# Mutating a nanobody against a peptidase M16 domain protein

The target is a peptidase M16 C-terminal domain-containing protein from Synechococcales: MLAGQIPRGVSELLLAGVGDLGWTAQAPQRLAGPGGIGSSCLATSPDETEQLVLMLGTTTTPLGADQALALRLLHCHLGIGMSSRLFVALREEHGLAYDVGVHHPARLGDAPFVMHLSSSADRAADATRELLNEWQRLLQEPISPAELELALAKFRSQEALGRQTSSQLADRQALVLGHGLPMDFADRSLEAAAALSPEDLHRAACTLLTQPCLSLCGPSTALRAAEREWGRHALNNP

The starting nanobody is: DVQLQESGGGLVQAGGSLRLSCAASGSVSSFAAMGWWRQAPGKEREFVARIASNGRTILADSVKGRFTISIDSAENTLALQMNRLKPEDTAVYYCFATGLLEYWGQGTQVTVSS

In silico complex, binder last:
Amino acid sequence: MLAGQIPRGVSELLLAGVGDLGWTAQAPQRLAGPGGIGSSCLATSPDETEQLVLMLGTTTTPLGADQALALRLLHCHLGIGMSSRLFVALREEHGLAYDVGVHHPARLGDAPFVMHLSSSADRAADATRELLNEWQRLLQEPISPAELELALAKFRSQEALGRQTSSQLADRQALVLGHGLPMDFADRSLEAAAALSPEDLHRAACTLLTQPCLSLCGPSTALRAAEREWGRHALNNP
Amino acid sequence: DVQLQESGGGLVQAGGSLRLSCAASGSVSSFAAMGWWRQAPGKEREFVARIASNGRTILADSVKGRFTISIDSAENTLALQMNRLKPEDTAVYYCFATGLLEYWGQGTQVTVSS
């Protein structure tokens, strides 16, 4: 469990995302910067371990089903399975990650979208830079049509697995009915997701994922190294 | 149990055209999407085109402007019209369909000679 002052600039929904990952660390609250605009969104929490934990994310408020499905497909592309972008880039190619993924829970309304990574503390600068670069890539260019097809396949597979038990099916049906959604909502979601293009996903990212906050937990030397990378990165200097 | 069967492959000279068809044992309109992947010798399978149930299409950059994907509801088939073919289009072309599960055909050979 981490102790200490909560740094400024992280939304309450990102705090909920930290809790969902099984962490009890306190993430900072978002605060207005001097002059009211363009404030830094960085939080640090000291912890005298040999690891740095990084969370890069934001709250999202999707407008309509297409934006929500676009985020779910980006989640699949970035963080689902060993073929995912983050696993390949950060763990397989760079050897930077013990744990890597995306937290984006399926819920109505506001939901977090958080890239998370744990790395050796002595790799803090590299891990931070590469994580920031992967977020920036989402804003700079669409994923390829082939990447979209793989993301869609992962999305369908997850929907199918969520229906395999009587308990899972009943829980899903209760959620659907409790929110006033039609009984075929999951099937309509699959159809709608299949109609999305790489450009639809890119537009959603550029609308919903533009100003992420960075939360760091680890030893002071790793925190300072990661802070330097954040301070000079284009995501912090748009 | 969905079965997909491709047809229309063959040998064609560069610059020529071919039309691939994919017959489905179920209604083509019951899938969220249908499409085509291809695999050249010694290469990984690559995406070619998809059409969603609402008519939206997505094509790989390498085939945009040359290939057209469509559904013929009357014949219950998926089609891929391939124009201005190049030797690099040589591959086995696989039909796929998606819903709760993914279904694949056995493939049809397309060979483009220079």

The site is mostly helical. Target Glu149 meets the binder's Trp37, Phe47 and Arg50, target Arg156 faces CDR3, and the target stretch from Glu191 to Asp200 runs past CDR2. Numbering is sequential along each chain, with no antibody scheme; residues named up to 114 are the binder's, and higher ones the target's.

All structures and outcomes are computed, without experimental confirmation. Each trial mutates the baseline, the best design so far.

## Trial 1: Arg56Gly and Gly99Glu

Given Arg56Gly and Gly99Glu, we would expect greatly diminished binding. No reliable pose emerges. Glycine cannot make Arg56's salt bridge to target Asp200 or its hydrogen bond to the Ala195 backbone, although the added glutamate in CDR3 may also hurt.

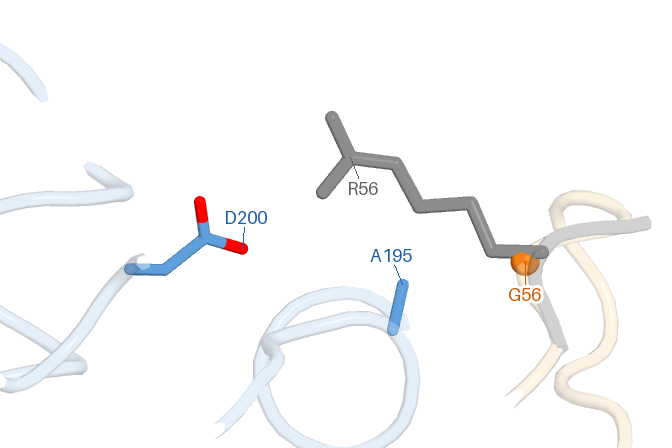
Arg56Gly is overlaid on the baseline pose near target Ala195 and Asp200, with the old side chain gray, the new orange and the target blue. In every panel, a dashed line is a polar contact in that particular model; the discussion ignores those that don't recur across predictions.

## Trial 2: Leu100Phe and Glu102Ile

The Leu100Phe, Glu102Ile variant is predicted to bind far less strongly than the baseline. Isoleucine forfeits Glu102's salt bridge to target Arg156, while phenylalanine adds bulk where leucine only grazes the target. With the pose uncertain, either could be responsible.

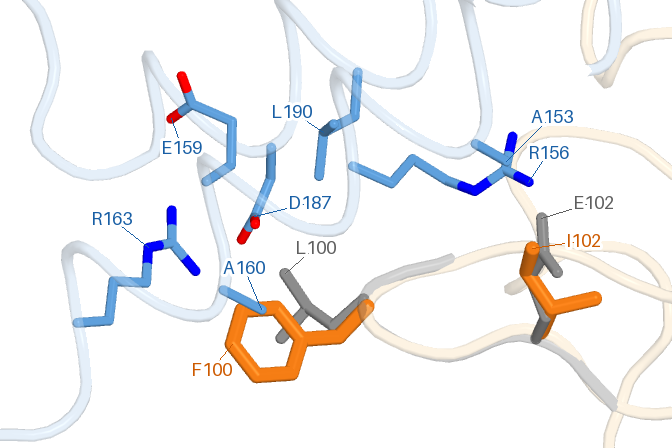
Leu100Phe and Glu102Ile are overlaid on the baseline pose near target Arg156, Arg163 and Leu190.

## Trial 3: Phe96Tyr and Thr98Lys

With Phe96Tyr and Thr98Lys, the modelled association is much weaker. Phe96 brushes target Glu149, and Thr98 rests against target Arg156. Lysine might repel that arginine, but there is no dependable pose to check.

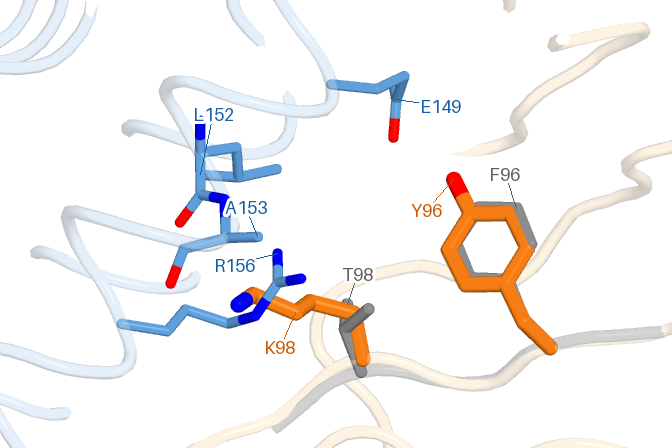
Phe96Tyr and Thr98Lys are overlaid on the baseline pose near target Glu149 and Arg156.

## Trial 4: Ala52Leu and Thr98Ala

The Ala52Leu, Thr98Ala form is expected to grip far less tightly. Its placement is unresolved. Leucine may crowd target Ala195, where Ala52 already sits close, and alanine at 98 offers target Arg156 less surface.

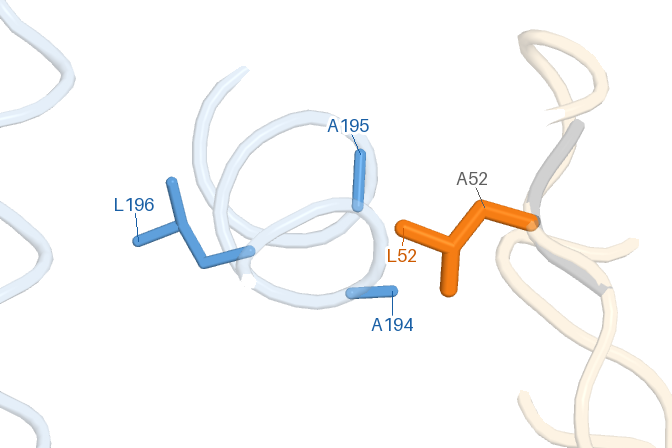
Ala52Leu is overlaid on the baseline pose near target Ala194, Ala195 and Leu196.

## Trial 5: Ser53Tyr and Ile58Trp

Given Ser53Tyr and Ile58Trp, predicted binding falls sharply. In the baseline, Ser53 hydrogen-bonds to target Glu191 and Ile58 lies against target Ser197. Two large aromatics may not fit here, though the variant's geometry is uncertain.

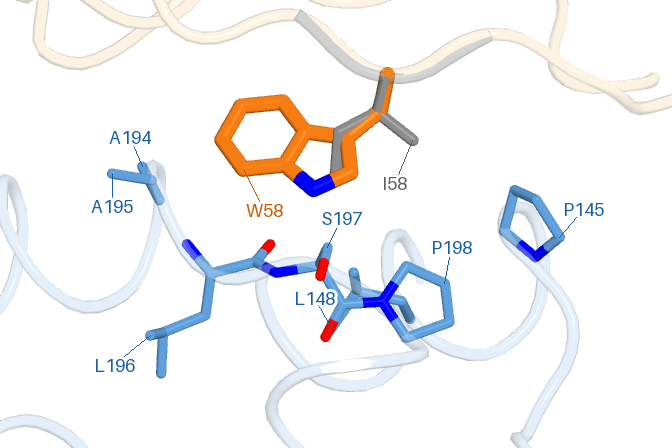
Ile58Trp is overlaid on the baseline pose near target Pro145, Ser197 and Pro198.

## Trial 6: Ile58Val

The Ile58Val variant seems, by computation, to bind less strongly than the baseline. Valine is one carbon smaller and may reach target Ser197 less well in this background, but the pose is too doubtful to tell.

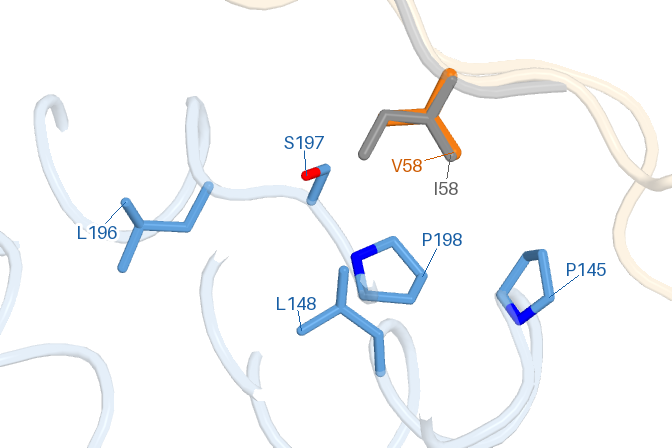
Ile58Val is overlaid on the baseline pose near target Pro145, Ser197 and Pro198.

## Trial 7: Ala32Phe

In the Ala32Phe variant, the predicted association is much weaker. Ala32, in CDR1, tucks against target Glu191. No convincing pose results, plausibly because a phenyl ring cannot occupy a methyl group's space beside that carboxylate.

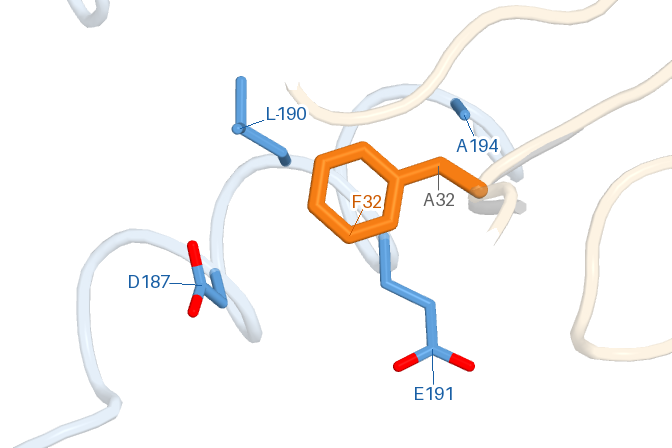
Ala32Phe is overlaid on the baseline pose near target Leu190 and Glu191.

## Trial 8: Ile58Lys

The Ile58Lys form is modelled to grip far less tightly. It has no settled placement. The contact with target Ser197 probably suits a compact, nonpolar side chain better than a long, charged one that is costly to desolvate.

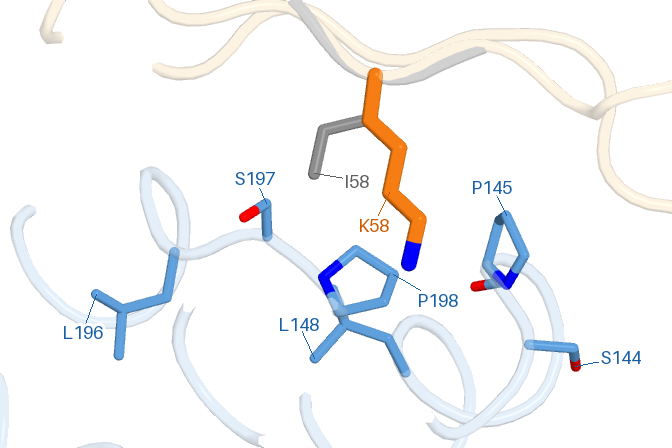
Ile58Lys is overlaid on the baseline pose near target Pro145, Leu148 and Ser197.

## Trial 9: Ala32Arg and Asn54Tyr

Given Ala32Arg and Asn54Tyr, expected binding is greatly diminished. Arginine could in principle pair with target Glu191, yet no trustworthy pose appears. Crowding at 32 would agree with trial 7, although tyrosine, replacing an asparagine that skims target Ala195, may contribute.

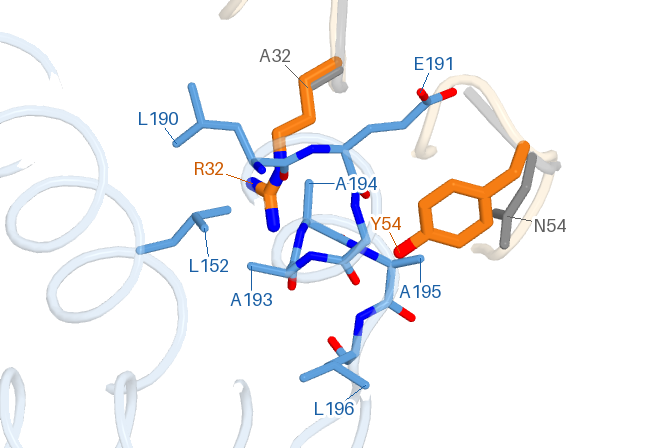
Ala32Arg and Asn54Tyr are overlaid on the baseline pose near target Glu191 and Ala195.

## Trial 10: Leu100Arg and Glu102Gln

The Leu100Arg, Glu102Gln variant is predicted to bind more strongly, and becomes the baseline. The contacts do not explain it. Leu100's glancing contacts give way to an arginine with no consistent partner, and Gln102 merely brushes target Arg156 where glutamate makes a salt bridge. Phe47 and Arg50 also lose packing against target Ala146 and Ala194, respectively.

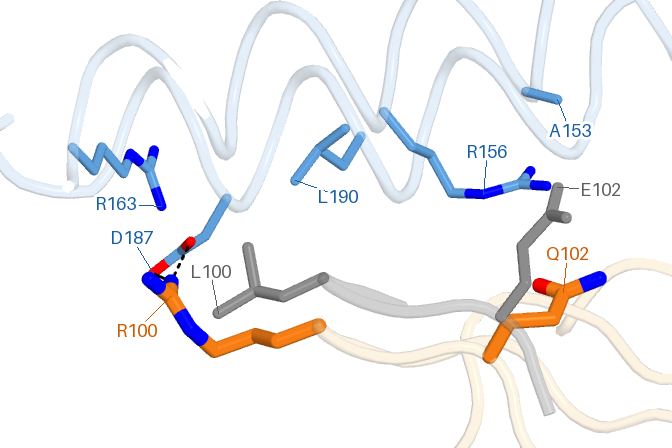
Leu100Arg and Glu102Gln are shown with target Arg156, Arg163 and Asp187.

## Trial 11: Arg50His and Asn54Trp

With Arg50His and Asn54Trp, the computed association is far weaker. Arg50 forms a salt bridge with target Glu149 and hydrogen-bonds to the Ala194 backbone; a shorter, mostly neutral histidine is unlikely to do both. The pose is unreliable, and tryptophan near target Ala195 may share the blame.

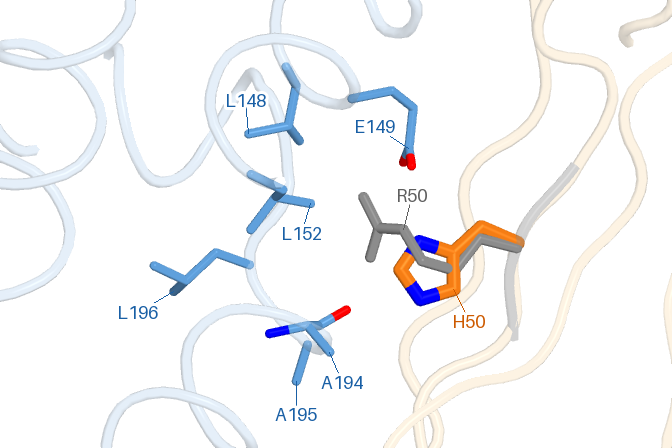
Arg50His is overlaid on the baseline pose near target Glu149 and Ala194.

## Trial 12: Arg56Thr

The Arg56Thr form is expected to grip less tightly. Arg56 pairs with target Asp200 and hydrogen-bonds to Ser197 and the Ala195 backbone, whereas threonine keeps no stable contact. This single mutation suggests that arginine's reach and charge matter here.

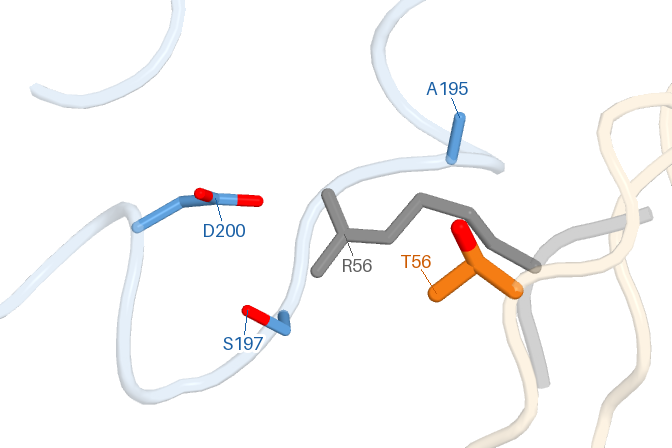
Arg56Thr is shown with target Ala195, Ser197 and Asp200.

## Trial 13: Ile58Val and Leu101Glu

Given Ile58Val and Leu101Glu, predicted binding improves, and both are carried forward. Val58 retains isoleucine's packing against target Ser197 and Pro198 and adds Pro145, a suitably nonpolar partner. Position 101 has no lasting target contact before or after. Ile58Val alone loses ground in trial 6, so the gain may depend on Glu101 or on the altered baseline.

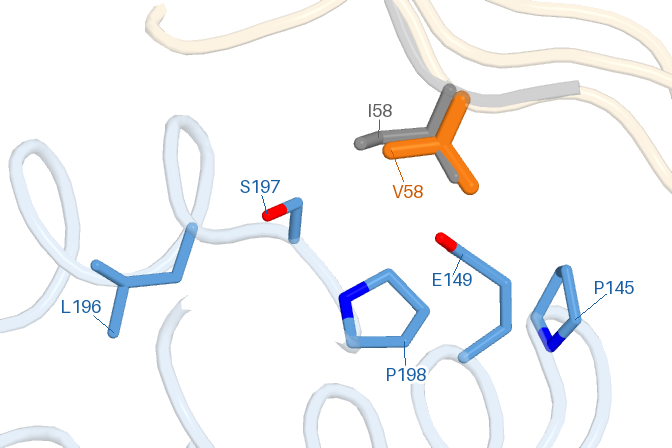
Ile58Val is shown with target Pro145, Ser197 and Pro198.

## Trial 14: Ala52Ile

The Ala52Ile variant is modelled to bind far less strongly than the baseline. It cannot be placed with confidence. Ala52 sits directly against target Ala195, which probably leaves too little room for a branched side chain.

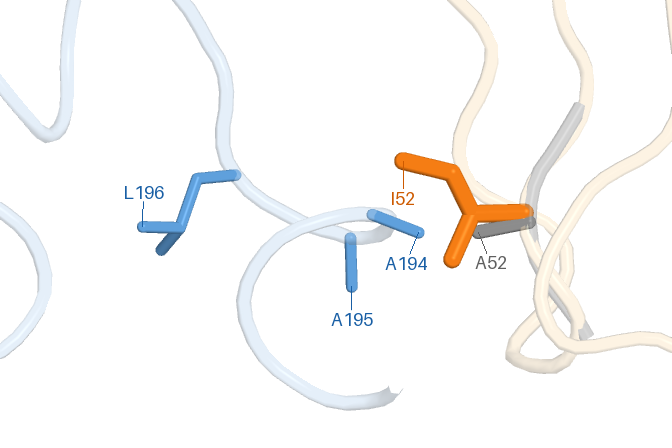
Ala52Ile is overlaid on the baseline pose near target Ala194, Ala195 and Leu196.

## Trial 15: Arg56Phe and Leu59Tyr

With Arg56Phe and Leu59Tyr, the predicted association is much weaker. The pose is uncertain, but phenylalanine cannot reproduce arginine's polar bonds to target Ala195, Ser197 and Asp200. Leu59 only grazes target Pro145, and its replacement's effect cannot be separated.

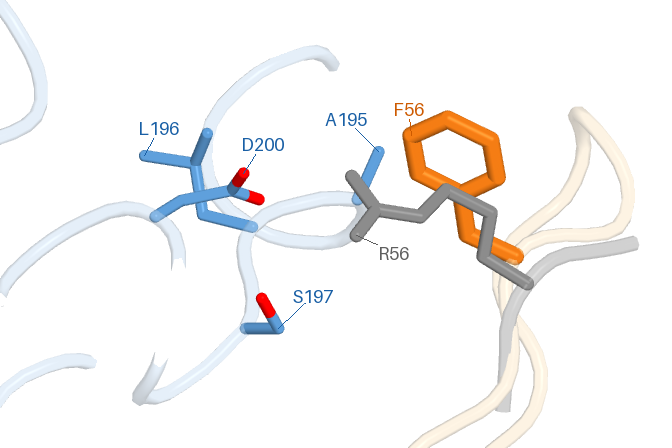
Arg56Phe is shown with target Ala195, Ser197 and Asp200.

## Trial 16: Ser53Lys

The Ser53Lys form is computed to grip more tightly, and becomes the baseline. By this stage Ser53 hardly reaches target Glu191. Lysine lies against that glutamate and forms a salt bridge with it, so added length and complementary charge are the likely explanation.

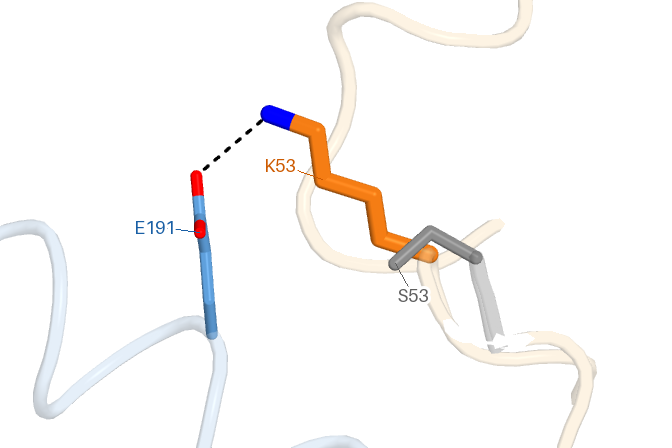
Ser53Lys is shown with target Glu191.

## Trial 17: Ala52Ile and Gln102Tyr

Given Ala52Ile and Gln102Tyr, expected binding is greatly diminished. Ile52 still touches target Ala195, while Tyr102 trades glutamine's hydrogen bond to target Arg156 for packing. Thr98 makes the opposite trade, and the Gly99 and Arg100 backbones gain hydrogen bonds to Arg156. However, Arg50 and Lys53 lose packing against target Leu152 and Glu191, respectively. Isoleucine may be displacing CDR2, consistent with trial 14, though tyrosine's share is unknown.

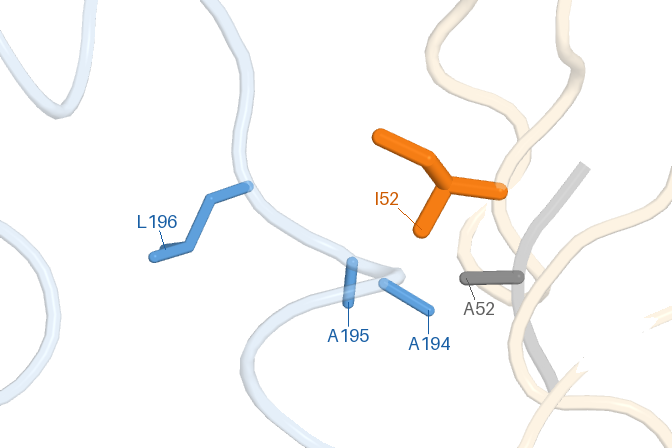
Ala52Ile is shown with target Ala194, Ala195 and Leu196.

## The final design

The best design comes from trial 16 and carries Ser53Lys, Ile58Val, Leu100Arg, Leu101Glu and Glu102Gln: DVQLQESGGGLVQAGGSLRLSCAASGSVSSFAAMGWWRQAPGKEREFVARIAKNGRTVLADSVKGRFTISIDSAENTLALQMNRLKPEDTAVYYCFATGREQYWGQGTQVTVSS

It is predicted to bind far more strongly than the start, with a confidently modelled interface. Here Arg100 forms a salt bridge with target Asp187, although it also lies near the like-charged target Arg163.

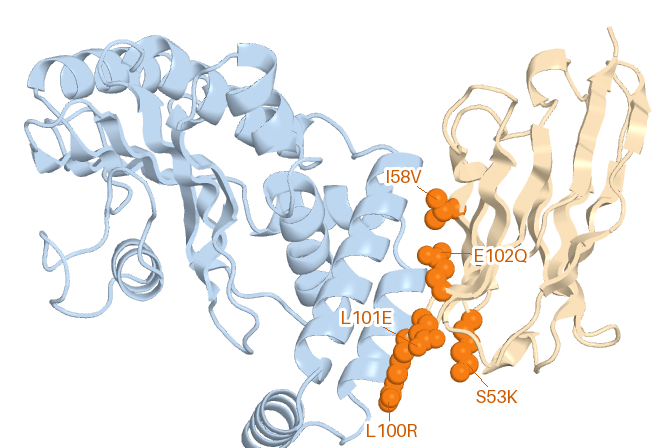
The final complex shows the target in pale blue, the binder in pale orange and the mutated side chains as orange spheres.

## What this target wants

The predictions favor long, positive CDR2 side chains facing the target's carboxylates: Arg50 for Glu149, Lys53 for Glu191 and Arg56 for Asp200. Both arginines also hydrogen-bond to the target backbone. Single mutations support the choices at 53 and 56, while 50 is only changed in a pair. Framework Trp37 and Phe47 supply aromatic packing against target Glu149, but are never varied.

Between these anchors, the predictions favor compact, nonpolar residues: alanine at 32 and 52, and valine or isoleucine at 58, depending on background. In CDR3 they favor Thr98 against target Arg156, together with Arg100, Glu101 and Gln102, none tested alone.

They argue against bulk at 32 or 52, lysine at 58 and loss of either CDR2 arginine. Individual bonds are an incomplete guide: predicted binding can rise as a salt bridge to target Arg156 disappears, and fall as hydrogen bonds to it appear.